The target was a Rieske (2Fe-2S) protein from Bacillota.

Target sequence: MVDNQKIGEEFVAVADSQSLSEGGFISCLVRKEPVLITRVKEKLYAVSGVCSHAYSELSDGELEGERLYCSLHFACFDVRTGQVLEGPTDKPLKTFEVVESEGRIWIR

Starting antibody Fv, numbered sequentially along each chain: VH: EVKLVESGEGLVKPGGSLKLSCAASGFTFSEYRMSWVRQTPEKRLDWVAYITDLGKVKYYADTVKGRFTISRDNARNTLYLQMSSLKSEDTAMYYCTRVRGGIGTIFFDVWGTGTTVTVSS VL: DIVMTQSQKFMSTSVGDRVSVTCKASQNIDSAVAWYQQKSGQSPKVVIYSASTRHSGVPDRFTGSGSGTDFTLTISNVQSEDLAEYFCHQFWMIPITFGGGTKLEIK

This is the structural model for those sequences.
Amino acid sequence: MVDNQKIGEEFVAVADSQSLSEGGFISCLVRKEPVLITRVKEKLYAVSGVCSHAYSELSDGELEGERLYCSLHFACFDVRTGQVLEGPTDKPLKTFEVVESEGRIWIR
Amino acid sequence: EVKLVESGEGLVKPGGSLKLSCAASGFTFSEYRMSWVRQTPEKRLDWVAYITDLGKVKYYADTVKGRFTISRDNARNTLYLQMSSLKSEDTAMYYCTRVRGGIGTIFFDVWGTGTTVTVSS
Amino acid sequence: DIVMTQSQKFMSTSVGDRVSVTCKASQNIDSAVAWYQQKSGQSPKVVIYSASTRHSGVPDRFTGSGSGTDFTLTISNVQSEDLAEYFCHQFWMIPITFGGGTKLEIK
């Protein structure tokens, strides 16, 4: 768990914790970068909101376990690490630090 | 020995329905994504549908979307294609395929023997 | 949809020759191409994937090349058993699409 003192310095609040269920998606902008947030096995993960292969909003895709599938491409990523698991690209997704604190979701 | 064997061939009138099955053996079926590919009488290959290992994520060619449903039963090592509202353009040899994937690649490494669907008035 | 064009429907060659089958994509697809061989009365079999990687068991006289939009399957020292139709396919985006095929005839 990240130190609460650090949460206030560089983290941006993006949503209420209650708005994100298991396997759900939140799409947001953090410092003008598109970000996708999801919950897998009660843990939060945040990755780039756009497929690294070609433009596609990953919030339009599907999650199967930890596997994030693009809606327009056969690209598949491990949502926990951003690593490519399958598909036409070898470029991983950028990941973001995400925490839950005080009923809110915070990202840097 | 890895094998894929399709069944459910038929002659169907336009607007009719047909369900294809594909029996898989020689590999751990539940660990592989699967696909259907058809070959027209003119020998063109058309991708039809794709399903992930657990069956939650499915993709369809635009020409069959809303009419065909891909599904799988991992306990029975069987892939399915439910076809409805069939058209003459759906006439083809239908192949069950195993999808191989990795970083920077997707291809069909195993093809079944095929089953024929004929749509004719 | 990405169109894969194999401009030659038929090619004629002799045993021992070198032949090249071409495939052109309607847009840049990097190396997202595979090649399939289909002999008469048989199901297709993959020979090359990722544009240039030979599938297991494929003779080294089969080579794949190209990136972007232009792709080539080259068969050197052609053998009589190479009589087949050859198809390219792209996996860059949905839907997966195939080339129209090139039928190789051995004299």

All structures and binding outcomes described here were computed, and none was measured experimentally.

## Step 1: VH 33 and 59

With VH p.Arg33Gly/p.Tyr59Asn, predicted affinity fell. In the starting design, which remained the reference, VH Arg33 formed a salt bridge with target Glu86, while VH Tyr59 hydrogen-bonded to the backbone of target Cys70 and lay against Phe74. The variant could not be placed reliably, but glycine cannot supply that charge and asparagine lacks the ring.

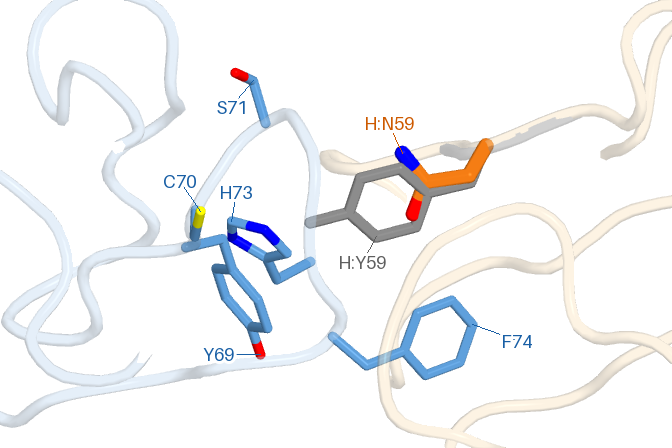
VH p.Tyr59Asn near target Cys70 and Phe74, with the old side chain gray, the new one orange and target residues blue. Only one of the repeated predictions is pictured each time, with dashes for its possible hydrogen bonds; some don't hold up in repeat predictions, and the text doesn't count them.

## Step 2: VH 50 and 104

VH p.Tyr50His/p.Gly104Ser left predicted affinity about level. VH His50 rested on target Phe74 as tyrosine had. In CDR-H3, VH Ser104 kept the backbone hydrogen bond to target Gly87 and added another to Thr89, but VH Ile103 left target Val84. Gains and losses may have cancelled, and neither swap was kept.

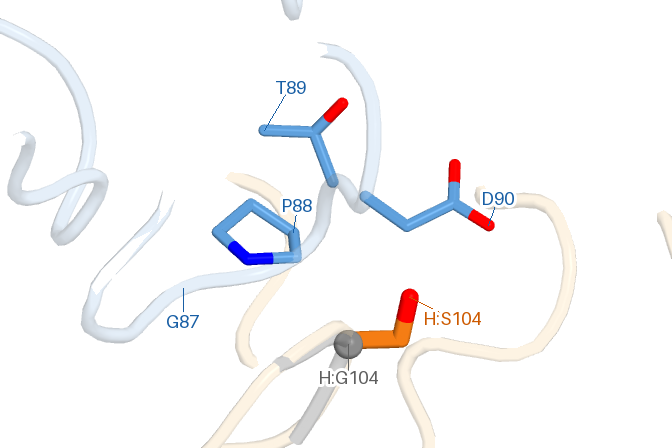
VH p.Gly104Ser beside target Gly87 and Thr89.

## Step 3: VH 50 and 54

Predicted affinity decreased with VH p.Tyr50Gln/p.Leu54Asp. No dependable pose emerged. The swaps removed a ring from target Phe74 and introduced an acid where VH Leu54 had touched target Glu64, so poorer packing and charge repulsion were both plausible causes.

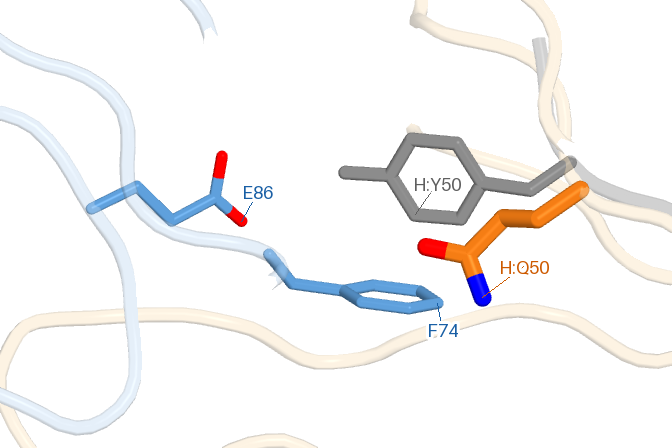
VH p.Tyr50Gln with target Phe74 and Glu86.

## Step 4: VH 102 and VL 32

VH p.Gly102Ala with VL p.Ala32Leu made little difference to predicted affinity. VH Ala102 preserved the backbone bond to target Gly87. VL Leu32 reached target Pro88, which alanine had only grazed, but VL Phe91 and Trp92 lost their hold on it. One hydrophobic contact seemed to replace others, and the reference stood.

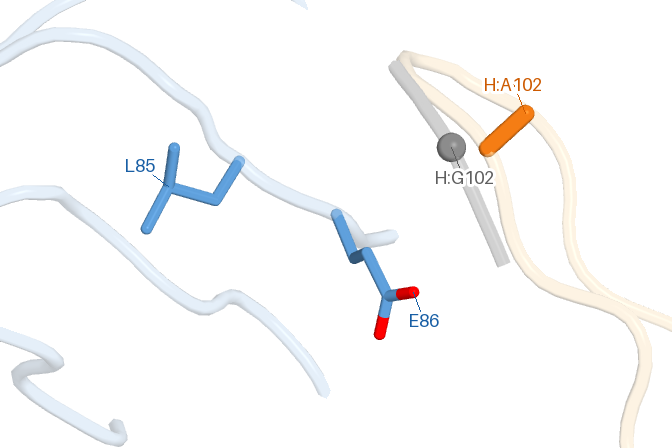
VH p.Gly102Ala near target Leu85 and Glu86.

## Step 5: VH 53 and VL 32

After VH p.Asp53Leu and VL p.Ala32Val, predicted affinity was essentially unchanged. VH Asp53 had scarcely met target Glu64, whereas leucine bonded to it through the backbone and leaned on target Arg67. VL Val32 engaged target Pro88, again as VL Phe91 withdrew from it. This exchange was not carried forward.

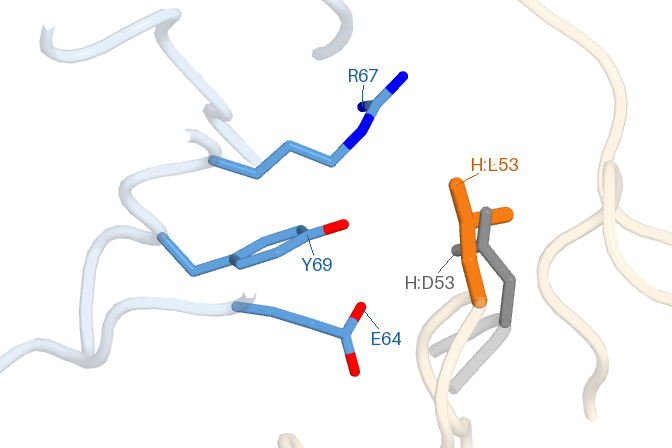
VH p.Asp53Leu among target Glu64, Arg67 and Tyr69.

## Step 6: VH 50 and 106

The pair VH p.Tyr50Lys/p.Ile106Tyr held predicted affinity steady. VH Lys50 stayed against target Phe74 and gained a salt bridge to Glu86. VH Tyr106 also met target Glu86, but gave up isoleucine's contacts with Phe74 and Gly87. That loss may have offset the new charge pair, and the reference was retained.

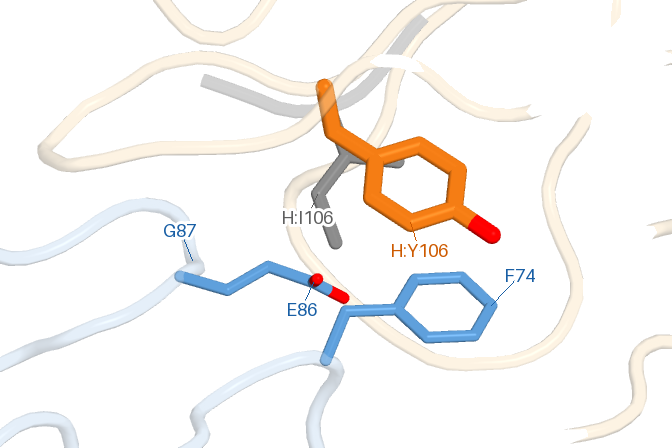
VH p.Ile106Tyr with target Phe74, Glu86 and Gly87.

## Step 7: VH 106 and VL 94

Combining VH p.Ile106Ser with VL p.Ile94Tyr lowered predicted affinity. Both isoleucines had covered target Phe74, and VL Ile94 also fitted against target Leu72 and His73, pairing its backbone with Leu72. The new pose was uncertain, although a small polar serine could have exposed this patch and a bulky tyrosine could have crowded it.

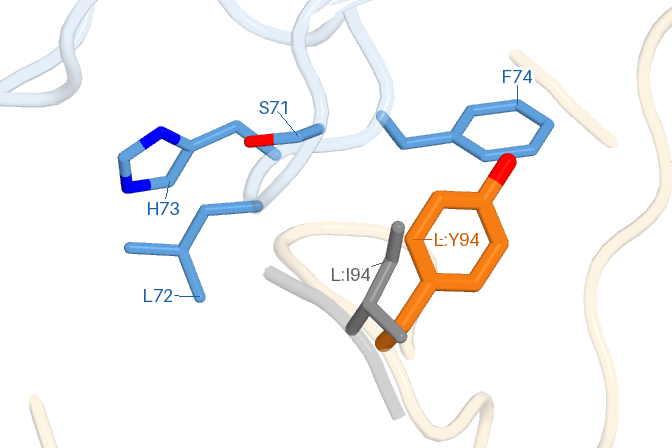
VL p.Ile94Tyr alongside target Leu72, His73 and Phe74.

## Step 8: VH 101 and 104

With VH p.Gly101Ile/p.Gly104Lys, predicted affinity rose. VH Ile101 settled against target Glu86, which glycine had hardly reached. VH Lys104 retained the backbone bond to target Gly87 and laid its side chain along Thr89 and Asp90. Filling out these CDR-H3 positions apparently outweighed the loss of the backbone bond between VH Thr105 and target Gly87. This design became the reference.

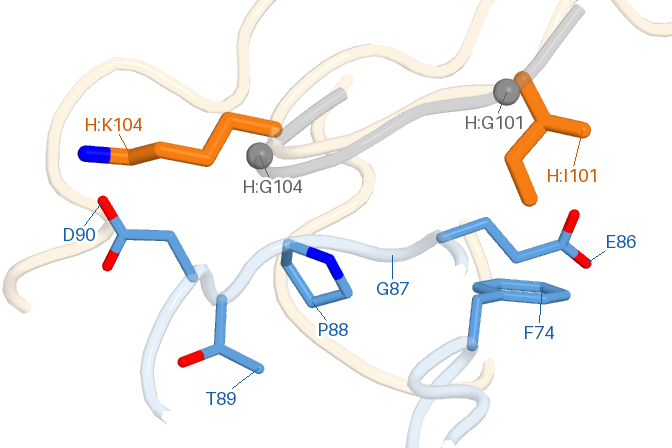
VH p.Gly101Ile/p.Gly104Lys along target Glu86, Gly87, Thr89 and Asp90.

## Step 9: VH 105 and VL 91

VH p.Thr105Val with VL p.Phe91Trp increased predicted affinity. VH Val105, like threonine, only brushed target Gly87. VL Trp91 stayed on target Pro88, and VH Ile103 regained target Val84. A broader ring could cover proline better, although the contacts changed too little to credit either swap. Both entered the reference.

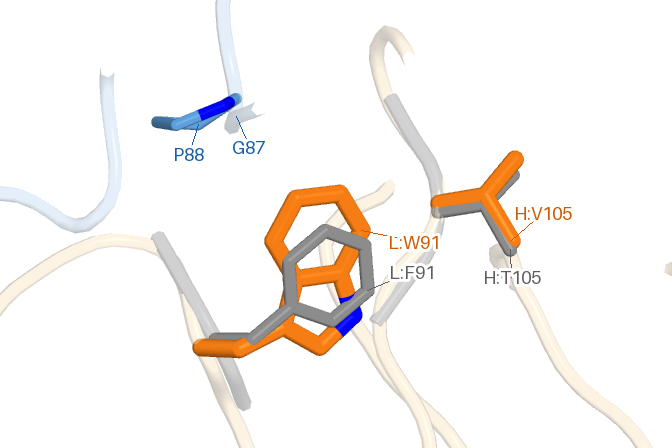
VL p.Phe91Trp and VH p.Thr105Val near target Gly87 and Pro88.

## Step 10: VH 57 and 104

Predicted affinity fell sharply with VH p.Val57Lys/p.Lys104Ile, and the complex could not be modelled with confidence. VH Val57 had nestled among target Glu62, Glu64 and Tyr69, where lysine may have been too long despite its complementary charge. At VH 104, branched isoleucine may have disturbed the backbone pairing with target Gly87 that glycine, serine and lysine all allowed.

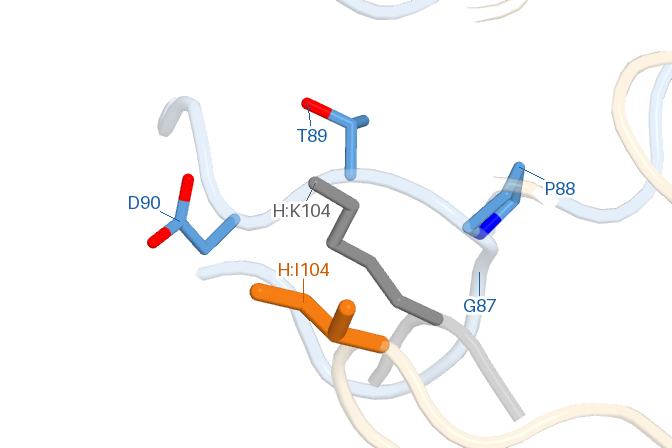
VH p.Lys104Ile beside target Gly87, Thr89 and Asp90.

## Step 11: VH 59 and 102

VH p.Tyr59Ser/p.Gly102Asn produced a large decrease in predicted affinity. VH Ser59 lost tyrosine's bond to target Cys70 and its packing on Phe74, and only skimmed Ser71. Nearby CDR-H2 links to target Glu64 and Arg67 also disappeared. Since VH Asn102 kept the backbone bond to target Gly87, the missing tyrosine was the likelier cause.

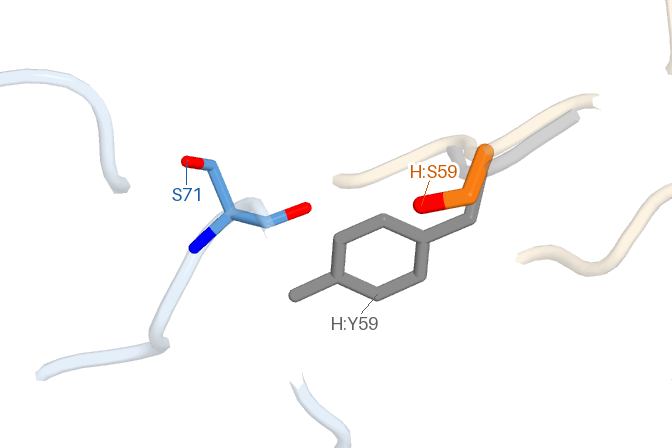
VH p.Tyr59Ser near target Ser71, with the old binder superimposed on the new pose.

## Step 12: VH 52 and VL 93

When VH p.Thr52Lys was paired with VL p.Met93Thr, predicted affinity fell. VH Lys52 traded threonine's hydrogen bond with target Glu64 for one with Tyr69 and brought positive charge close to Arg67. The salt bridge from VH Asp53 to target Arg67 was lost, as was the hold of VH Lys56 on target Glu64. VL 93 remained peripheral, suggesting that the trouble lay in CDR-H2.

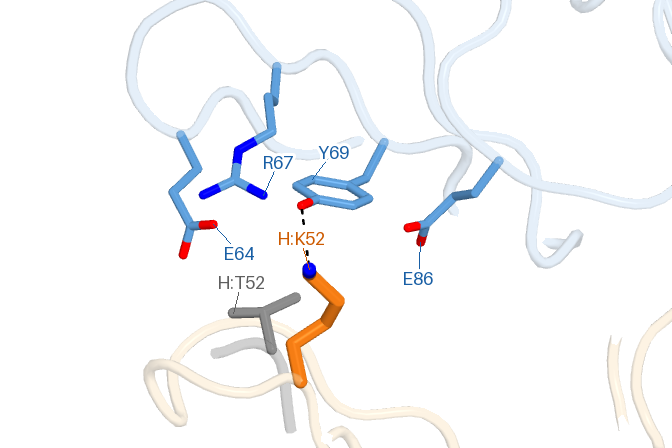
VH p.Thr52Lys among target Glu64, Arg67 and Tyr69.

## Step 13: VH 101 and 102

With VH p.Ile101Leu/p.Gly102Asp, predicted affinity decreased steeply. VH Leu101 still touched target Glu86, but VH Asp102 lost the backbone bond to target Gly87 and found no stable partner. Alanine and asparagine had preserved that bond, so a negative charge near this acidic stretch was a plausible problem.

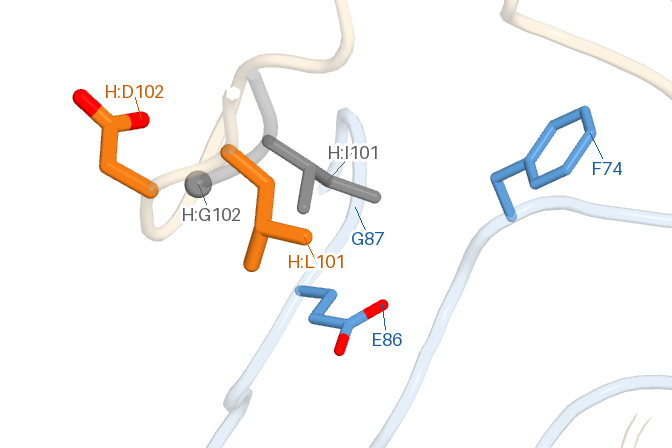
VH p.Ile101Leu/p.Gly102Asp near target Glu86 and Gly87.

## Step 14: VH 50 and 103

The swaps VH p.Tyr50His/p.Ile103Asp brought a large fall in predicted affinity. VH His50 kept its contact with target Phe74, as in the neutral step 2. VH Asp103 abandoned isoleucine's packing on target Val84 and Asp90. Replacing a hydrophobic group with an acid beside another acid probably did most of the harm.

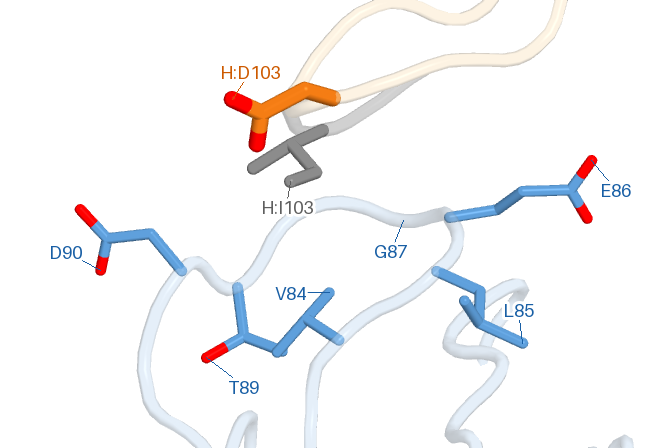
VH p.Ile103Asp near target Val84, Gly87 and Asp90.

## Step 15: VH 59 and VL 96

Predicted affinity decreased after VH p.Tyr59His and VL p.Ile96Arg. The shorter VH His59 lost the bond to target Cys70 and made only glancing contact with Phe74. VL Arg96 still met target Phe74, but placed a charge at a hydrophobic site. Either change could have been costly.

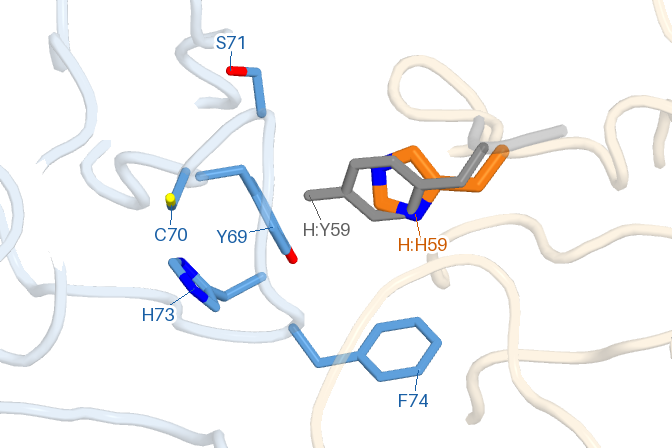
VH p.Tyr59His with target Cys70, Ser71 and Phe74.

## Step 16: VH 106 and VL 55

VH p.Ile106Phe with VL p.His55Tyr raised predicted affinity. VH Phe106 replaced an aliphatic contact on target Phe74 with an aromatic one, while VL 55 had no lasting target contact before or after. VH Lys104 gained a salt bridge to target Asp90, and VL Trp92 met target Pro88 but lost its hydrogen bond to His53. Better ring packing was a reasonable explanation, though an indirect effect of VL Tyr55 remained possible. Both swaps joined the reference.

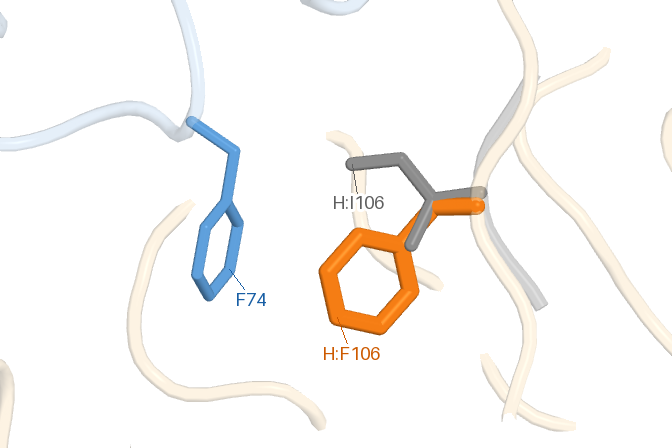
VH p.Ile106Phe against target Phe74.

## Step 17: VH 54 and 101

With VH p.Leu54Glu/p.Ile101Gly, predicted affinity fell. VH Glu54 still touched target Glu64, now setting like charges together, and VH Gly101 surrendered the packing on target Glu86. Repulsion and lost contact probably both contributed, consistent with steps 3 and 8.

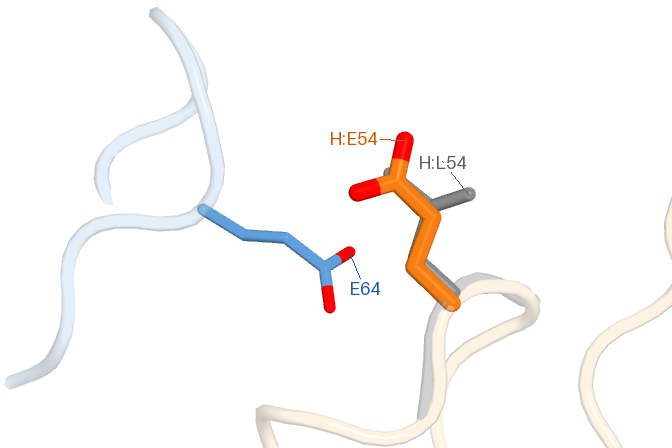
VH p.Leu54Glu beside target Glu64.

## The resulting design

The reference from step 16 was the best design, with a confidently modelled interface and a predicted affinity far above that of the start. It carried VH p.Gly101Ile/p.Gly104Lys/p.Thr105Val/p.Ile106Phe and VL p.His55Tyr/p.Phe91Trp.

Final sequence: VH: EVKLVESGEGLVKPGGSLKLSCAASGFTFSEYRMSWVRQTPEKRLDWVAYITDLGKVKYYADTVKGRFTISRDNARNTLYLQMSSLKSEDTAMYYCTRVRIGIKVFFFDVWGTGTTVTVSS VL: DIVMTQSQKFMSTSVGDRVSVTCKASQNIDSAVAWYQQKSGQSPKVVIYSASTRYSGVPDRFTGSGSGTDFTLTISNVQSEDLAEYFCHQWWMIPITFGGGTKLEIK

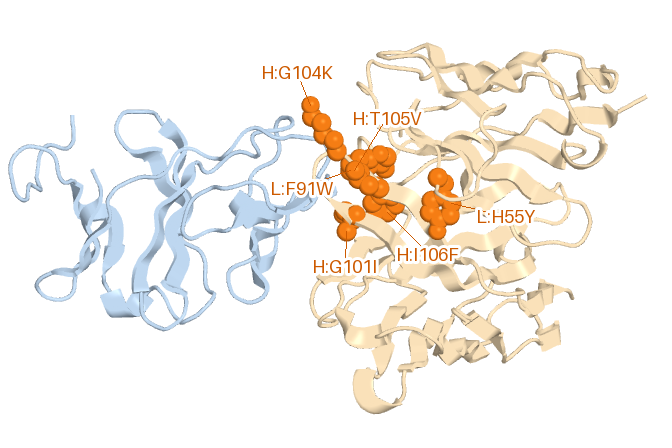
The final complex, with the target pale blue, the binder pale orange and side chains differing from the start as orange spheres.

Because swaps came in pairs, preferences at single positions remained inferences. Around target Phe74, the predictions favored hydrophobic and aromatic cover from VH Phe106 and VL Ile94 and Ile96, with VL Trp91 extending to target Pro88. VH 50 was fairly tolerant, whereas every design that replaced VH Tyr59, the partner of the target Cys70 backbone, fared worse.

Along target Val84 to Asp90, they favored CDR-H3 backbone pairing with Gly87, supported by a small residue at VH 102, isoleucines at VH 101 and 103, and a lysine at VH 104 facing target Asp90. VH Arg33 supplied the countercharge for target Glu86, and compact VH Thr52 and Val57 suited the surface around target Glu64 and Tyr69. The predictions argued against acids at VH 54, 102 and 103, lysines at VH 52 and 57, and isoleucine at VH 104.